The binder covers a largely helical surface of a metal-dependent transcriptional regulator from Lachnospiraceae, together with adjoining strands, where charged and polar side chains surround a tyrosine and a leucine.

The target, possibly one domain of the protein: MNITVSKENYLKAILHLKTKNGHVRAVDVAVALGVKKPSVSIAFRKLASGNLIRVHENHEVDLTENGYAIASKINDSYVTFKQFLCSIGVPEEVAEHDACRIEHYLSPESIKGIRGIMTRTAE

The starting binder, a nanobody: QVQLVESGGGLVQPGGSLRLSCAASGSISSFLSVGWYRQAPGEQRESVASMYRDGYTNYADSVKGRFTISRDNAKNTVALQMNSLKPEDTAVYYCHAILAEDGYVRHYWGQGTQVTVSS

The predicted pose of the binder on its target:
Amino acid sequence: MNITVSKENYLKAILHLKTKNGHVRAVDVAVALGVKKPSVSIAFRKLASGNLIRVHENHEVDLTENGYAIASKINDSYVTFKQFLCSIGVPEEVAEHDACRIEHYLSPESIKGIRGIMTRTAE
Amino acid sequence: QVQLVESGGGLVQPGGSLRLSCAASGSISSFLSVGWYRQAPGEQRESVASMYRDGYTNYADSVKGRFTISRDNAKNTVALQMNSLKPEDTAVYYCHAILAEDGYVRHYWGQGTQVTVSS
């Protein structure tokens, strides 16, 4: 099975690994995403050239402020959409699966609208 | 370097409430995010609640509706109001902050405060 890993998945993985372990290297990301290290190296070069990550001299990787904005937005989209689906009766396992697939495509306006509905119905 | 100091942990009965506080050495209005994580014995640290600079909040499914994160920029503190506590909420709670420094973001953690929910 061949899977294309988006730039957003790399940024999300870097954020998660930094939070969990305090440091991030290419091998950590390769394990987390199930991809080969050469693919990670290529992705890191593209992300760094786009000012989304910083690769330090010790080969540790951190998000820039721009990279963090993207990673946090994707995570927010995942959490919001999963919670919305659960609130309308979707089984949790299905909601997790669907939210994981859709998280990359939700606009800020759509997330705001979904939250508005959830607030009104929580009464 | 930013320092975070938690307080407010303790022992409480099921159904009870606690309010955790996190005092920050830097201005919290400049943080990209602030939040709370918890770690129970034998488990991985997990996100509980977070607040971004623009005020947007996220909560773990297990605490939604029971916990409320807030911040007080004048007092330079972040709080977690924990209501309807359950034994499953027993953990060490950590304050967490993210801010931009030197061209990238840095993560800061407090030392943790114990919350125990038992009869």
């Amino acid at each position: 099975m061949n899977i294309t890993v988006s730039k957003e998945n790399y940024l999300k993985a870097i954020l998660h690994l930094k939070t969990k372990n305090g440091h991030v290297r290419a091998v950590d990301v390769a394990v987390a995403l199930g991809v080969k290290k050469p693919s990670v190296s290529i992705a890191f070069r593209k992300l760094a050239s786009g000012n989304l990550i910083r690769v330090h001299e010790n080969h540790e990787v951190d998000l820039t402020e721009n990279g963090y904005a993207i990673a946090s937005k994707i995570n927010d989209s995942y959490v919001t959409f999963k919670q919305f689906l659960c609130s309308i009766g979707v089984p949790e396992e299905v909601a997790e699966h669907d939210a994981c697939r859709i998280e990359h495509y939700l606009s800020p306006e759509s997330i705001k609208g979904i939250r508005g509905i959830m607030t009104r119905t929580a009464e | 370097q930013v320092q975070l100091v938690e307080s407010g942990g303790g022992l409480v009965q099921p159904g009870g409430s606690l309010r955790l506080s996190c005092a920050a050495s830097g201005s919290i209005s400049s943080f990209l995010s602030v939040g709370w994580y918890r770690q129970a014995p034998g488990e991985q640290r997990e996100s509980v609640a977070s607040m971004y600079r623009d005020g947007y909040t996220n909560y773990a499914d297990s605490v939604k509706g029971r916990f409320t994160i807030s911040r007080d920029n004048a007092k330079n503190t972040v709080a977690l109001q924990m209501n309807s506590l359950k034994p499953e909420d027993t953990a060490v709670y950590y304050c967490h902050a993210i801010l931009a420094e030197d061209g990238y973001v840095r993560h800061y953690w407090g030392q943790g405060t114990q919350v125990t929910v038992s009869s």

Numbering runs sequentially along each chain and follows no antibody scheme. All structures and outcomes here are predictions, with no experimental measurements behind them.

At the start, the binder's CDR1 loop meets target E65 and Y68, CDR2 reaches D76, Q83 and R115, and CDR3 stretches from R54 and L63 to K18 and T19. Each variant is made from the best design so far, the incumbent, and judged against it.

What does V105L/H107F do in CDR3?

Prediction: The pair is severely damaging. Binder V105 rests against target L63 and Y68 and shares a backbone hydrogen bond with L63, while binder H107 lies against target K18 and T19. The variant has no reliable binding arrangement. Leucine may fit the backbone pairing less well, or phenylalanine may lack a useful polarity, but the two effects cannot be separated.

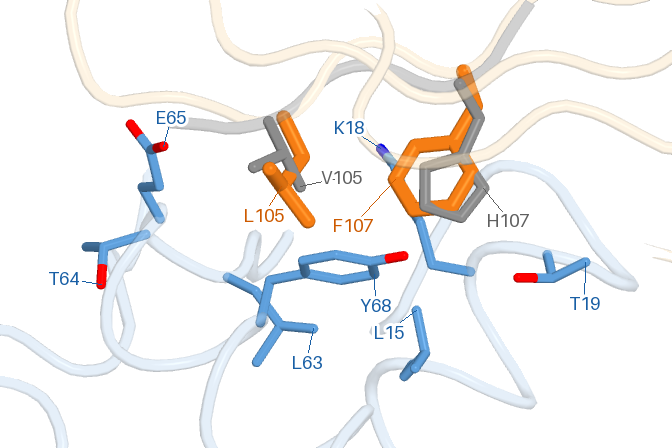
V105L/H107F near target K18, T19, L63 and Y68, with old side chains gray, new ones orange and target residues blue. Here and below, any dashes link polar atoms that lie close in one sampled model; a bond that most other predictions lack is treated as absent in the text.

How does Y56Q/H107T fare, exchanging rings in CDR2 and CDR3 for smaller polar groups?

Prediction: This variant is also highly damaging. Binder Y56 leans on target D76 and R115 and hydrogen bonds to T80 and R115. Glutamine and threonine can form hydrogen bonds, but neither offers a flat ring. Lost surface at either site is a plausible cause, although the modelled complex is too uncertain to show new contacts.

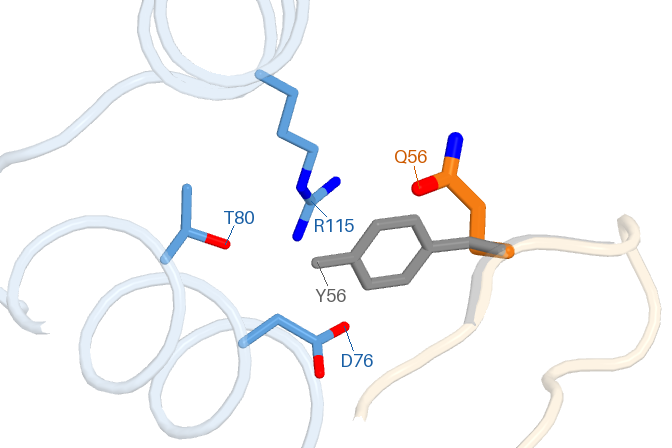
Y56Q laid onto the incumbent's pose, beside target D76, T80 and R115.

What follows from putting an acid into CDR3 with Y104E?

Prediction: Alone, this substitution is strongly damaging. Binder Y104 covers the target's strand residues R54, H56 and D62. Glutamate might pair with R54, yet no dependable placement emerges. It probably gives up too much nonpolar surface while bringing a negative charge near D62.

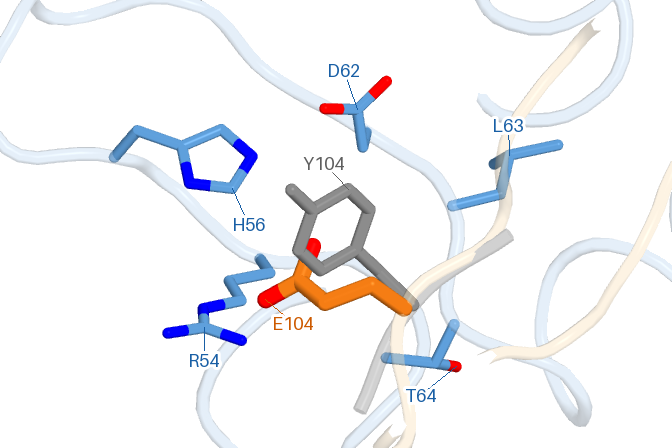
Y104E overlaid on the incumbent's pose, with target R54, H56 and D62.

Where does Y56D/V105Q, in CDR2 and CDR3, leave the design?

Prediction: The combination is very damaging, and the binder's position becomes uncertain. Aspartate would put a like charge beside target D76, and glutamine would set a polar amide where valine meets target L63 and Y68. Either mismatch could account for the loss.

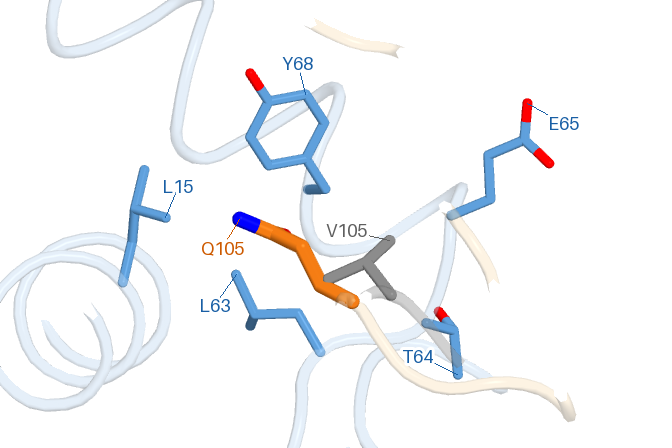
V105Q placed on the incumbent's pose, near target L63, E65 and Y68.

What happens when D102W brings a large aromatic group into CDR3?

Prediction: Tryptophan here is severely damaging. Binder D102 makes a backbone hydrogen bond with target R54, which a new side chain could in principle preserve. Even so, the variant cannot be placed with confidence. The aspartate may support the loop's shape or complement the arginine's charge, or tryptophan may simply be too bulky.

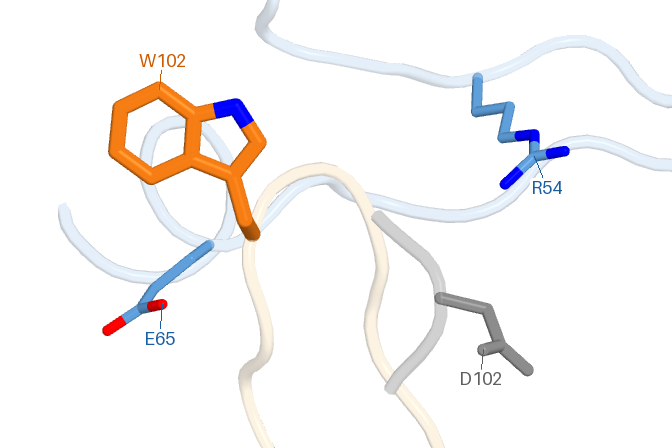
D102W superimposed on the incumbent's pose, with target R54 and E65.

How do the neighbouring CDR3 substitutions Y104I/V105Q turn out?

Prediction: Together they are heavily damaging. Isoleucine keeps a nonpolar group where tyrosine meets target R54, H56 and D62, whereas glutamine changes the character of the contact with target L63 and Y68. V105Q has now appeared in two damaging pairs, which makes it a suspect, but neither pair isolates it or yields a trustworthy structure.

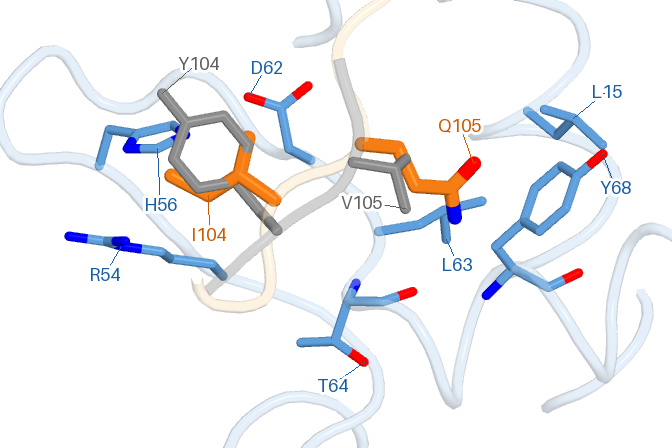
Y104I/V105Q laid onto the incumbent's pose, among target R54, D62, L63 and Y68.

What comes of I98F, at the base of CDR3?

Prediction: The exchange is strongly damaging. Binder I98 sits against target Y68. Two aromatic rings can associate favorably, but the phenylalanine variant finds no convincing fit. Shape and size therefore seem to matter here as well as hydrophobicity.

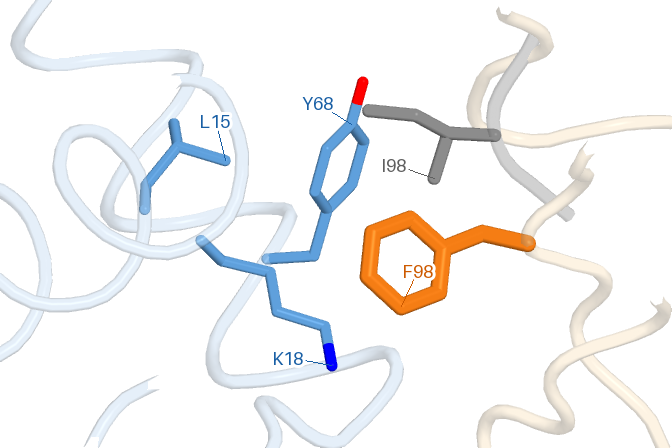
I98F beside target L15, K18 and Y68.

How does CDR1 respond to S33I?

Prediction: Isoleucine is highly damaging. Binder S33 hydrogen bonds to target Y68, and the substitution removes its hydroxyl while adding a branched hydrocarbon. Either the lost bond or crowding could be responsible, and the model is too unsettled to distinguish them.

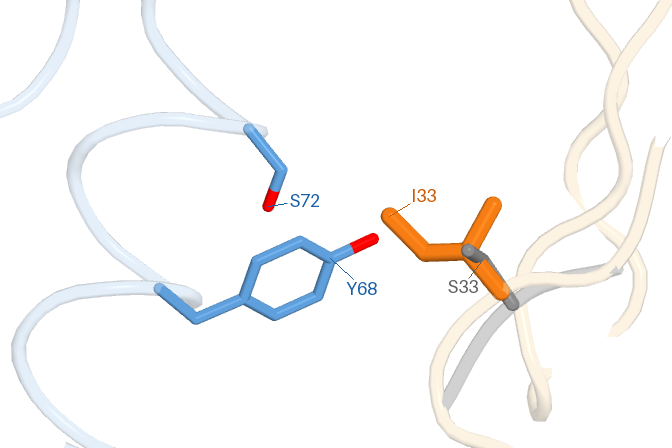
S33I on the incumbent's pose, near target Y68 and S72.

And what of L32N, next door in CDR1?

Prediction: It too is severely damaging. Binder L32 lies against target E65 and Y68. Asparagine is close to leucine in size but polar, so it presumably makes a poorer cover for the tyrosine ring. No reliable new contacts are available to check that inference.

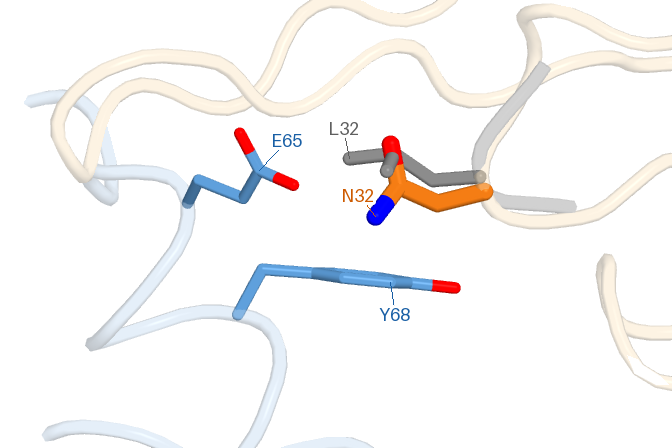
L32N overlaid on the incumbent's pose, with target E65 and Y68.

What is the effect of Y104L/V105K, which adds a positive charge to CDR3?

Prediction: The pair is tolerated, coming out about level with the incumbent, which stays. However, the binder sits differently. Its L104 has no consistent partner, and its K105 leaves target L63 and Y68 to lie against Y78 and C100, forming a salt bridge with target E103 near the like charge of target K12. This result therefore gives no evidence that lysine suits the valine's original site.

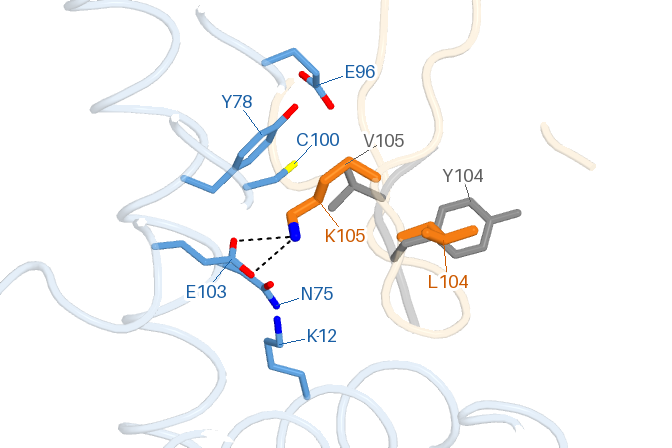
Y104L/V105K with the old binder laid onto the variant's pose, near target K12, Y78, C100 and E103.

What does Y56H, one ring for another in CDR2, bring?

Prediction: Histidine is advantageous, and this variant becomes the incumbent. The tyrosine's hydrogen bonds to target T80 and R115 disappear. Binder H56 instead hydrogen bonds to target D76 while still resting against R115. A compact polar ring plausibly serves both the carboxylate and the arginine. The earlier glutamine and aspartate lack such a ring, though each comes with a second substitution.

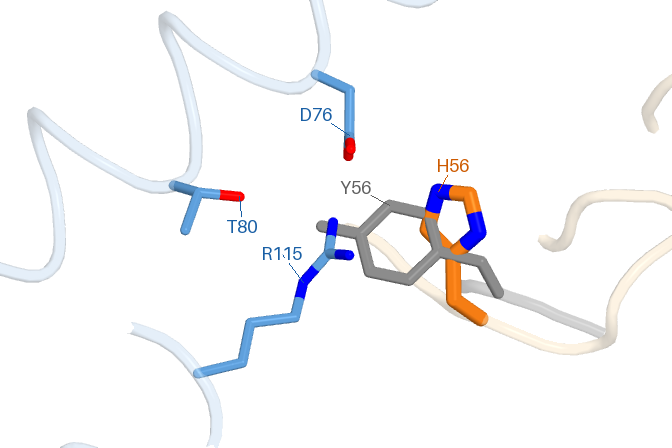
Y56H with target D76, T80 and R115.

With Y56H carried forward, how does D102P/G103Y fare in CDR3?

Prediction: These substitutions are very damaging. Binder D102 has its backbone hydrogen bond with target R54, and binder G103 only grazes target T64. Proline restricts the backbone and removes its amide hydrogen, while replacing glycine costs flexibility and adds bulk. A distorted loop is a reasonable guess, as no credible complex results.

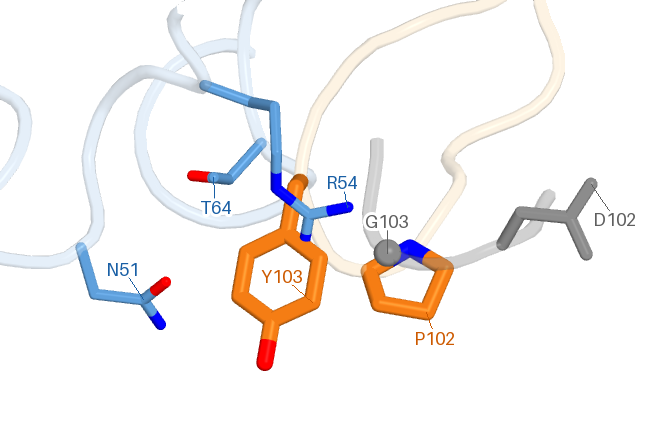
D102P/G103Y set on the incumbent's pose, near target N51, R54 and T64.

What do we get from S33V/I98M, in CDR1 and CDR3?

Prediction: The outcome is strongly damaging. Both binder positions face target Y68. Valine removes the serine's hydroxyl, and methionine replaces a branched side chain with a longer, flexible one. The binding geometry becomes doubtful, as with S33I and I98F, suggesting a close fit around the tyrosine without singling out either substitution.

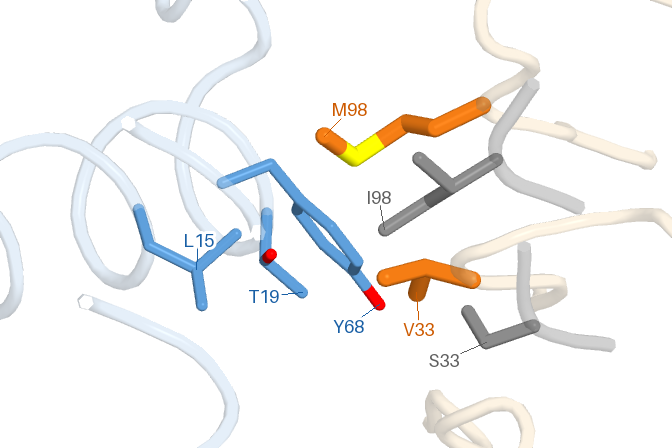
S33V/I98M beside target L15, T19 and Y68.

How does T57D/Y104I, in CDR2 and CDR3, compare with the incumbent?

Prediction: The pair is advantageous, and both substitutions are kept. Binder T57 only brushes target R115, and D57 has no lasting contact. Binder I104 retains target R54 and D62 but gives up the target's H56. Elsewhere, the binder's own H56 settles against target D76, and binder L32 loses touch with target E65.

These contacts do not clearly explain the gain, and neither substitution can take sole credit. They do indicate that position 104 can do without a ring, adding to the suspicion of V105Q in the earlier Y104I/V105Q pair.

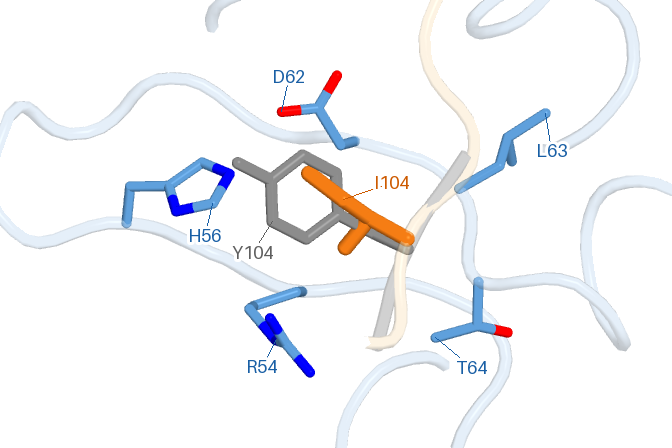
Y104I among target R54, H56, D62 and L63.

What does Y52F/A100P change, again in CDR2 and CDR3?

Prediction: This combination is advantageous and gives the new incumbent. Binder Y52 skims target Y68, and F52 lightly touches both Y68 and S72. Binder P100 makes fuller contact with target E65 than alanine does, and binder I104 now reaches target L63. Proline may steady the loop in a useful shape, but removing the tyrosine's hydroxyl could also contribute.

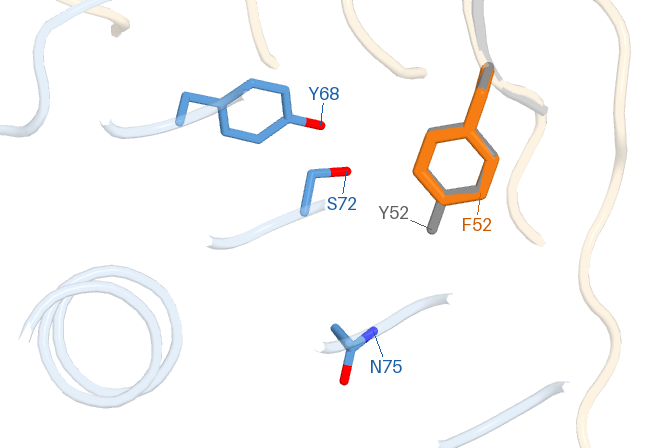
Y52F near target Y68, S72 and N75.

What happens when S33R puts a long, charged side chain into CDR1?

Prediction: Arginine is tolerated, with no real change, so the incumbent stands. In this background binder S33 has only glancing contact with target Y68, as does R33. Size alone thus seems a poor explanation for the earlier losses with isoleucine and valine. Their branching close to the backbone may matter, although the surrounding design has also changed.

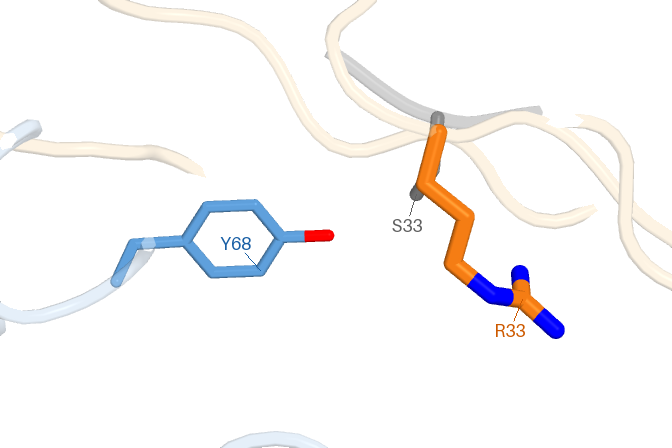
S33R beside target Y68.

The best design overall carries Y52F/Y56H/T57D/A100P/Y104I. Together these are predicted to be highly advantageous relative to the start, and the interface is modelled with confidence.

Its sequence: QVQLVESGGGLVQPGGSLRLSCAASGSISSFLSVGWYRQAPGEQRESVASMFRDGHDNYADSVKGRFTISRDNAKNTVALQMNSLKPEDTAVYYCHAILPEDGIVRHYWGQGTQVTVSS

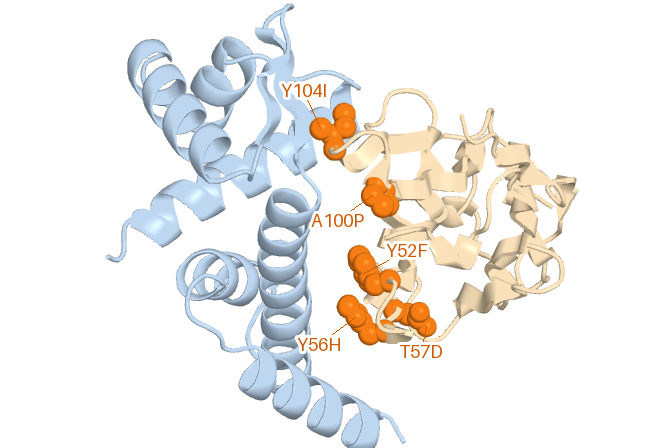
The final complex, with the target pale blue, the binder pale orange and side chains that differ from the start as orange spheres.

What, then, does this target want from a binder? The predictions favor closely fitted aliphatic side chains around target Y68, supplied by binder L32, I98 and V105, with V105 also pairing its backbone with target L63. Along the strands they favor a nonpolar residue such as isoleucine at binder 104, and keeping binder D102 with its backbone bond to target R54. Target E65 takes a salt bridge from binder R53 and a close contact from P100. Between target D76 and R115, the preferred residue at binder 56 is histidine, with binder N58 adding another hydrogen bond to D76.

At the edges, binder Y37, H107 and W109 gather around target T19, binder Y59, D61 and K64 hydrogen bond to target Q83, and D61 forms a salt bridge with target K82. None of these is changed on its own, so their individual importance is unknown.

In this pose, the predictions argue against a polar amide at binder 32, isoleucine at 33, bulky aromatics at 98 or 102, and an acid at 104. Less certainly, because the evidence comes from paired substitutions, they favor leaving binder G103, V105 and H107 as they are.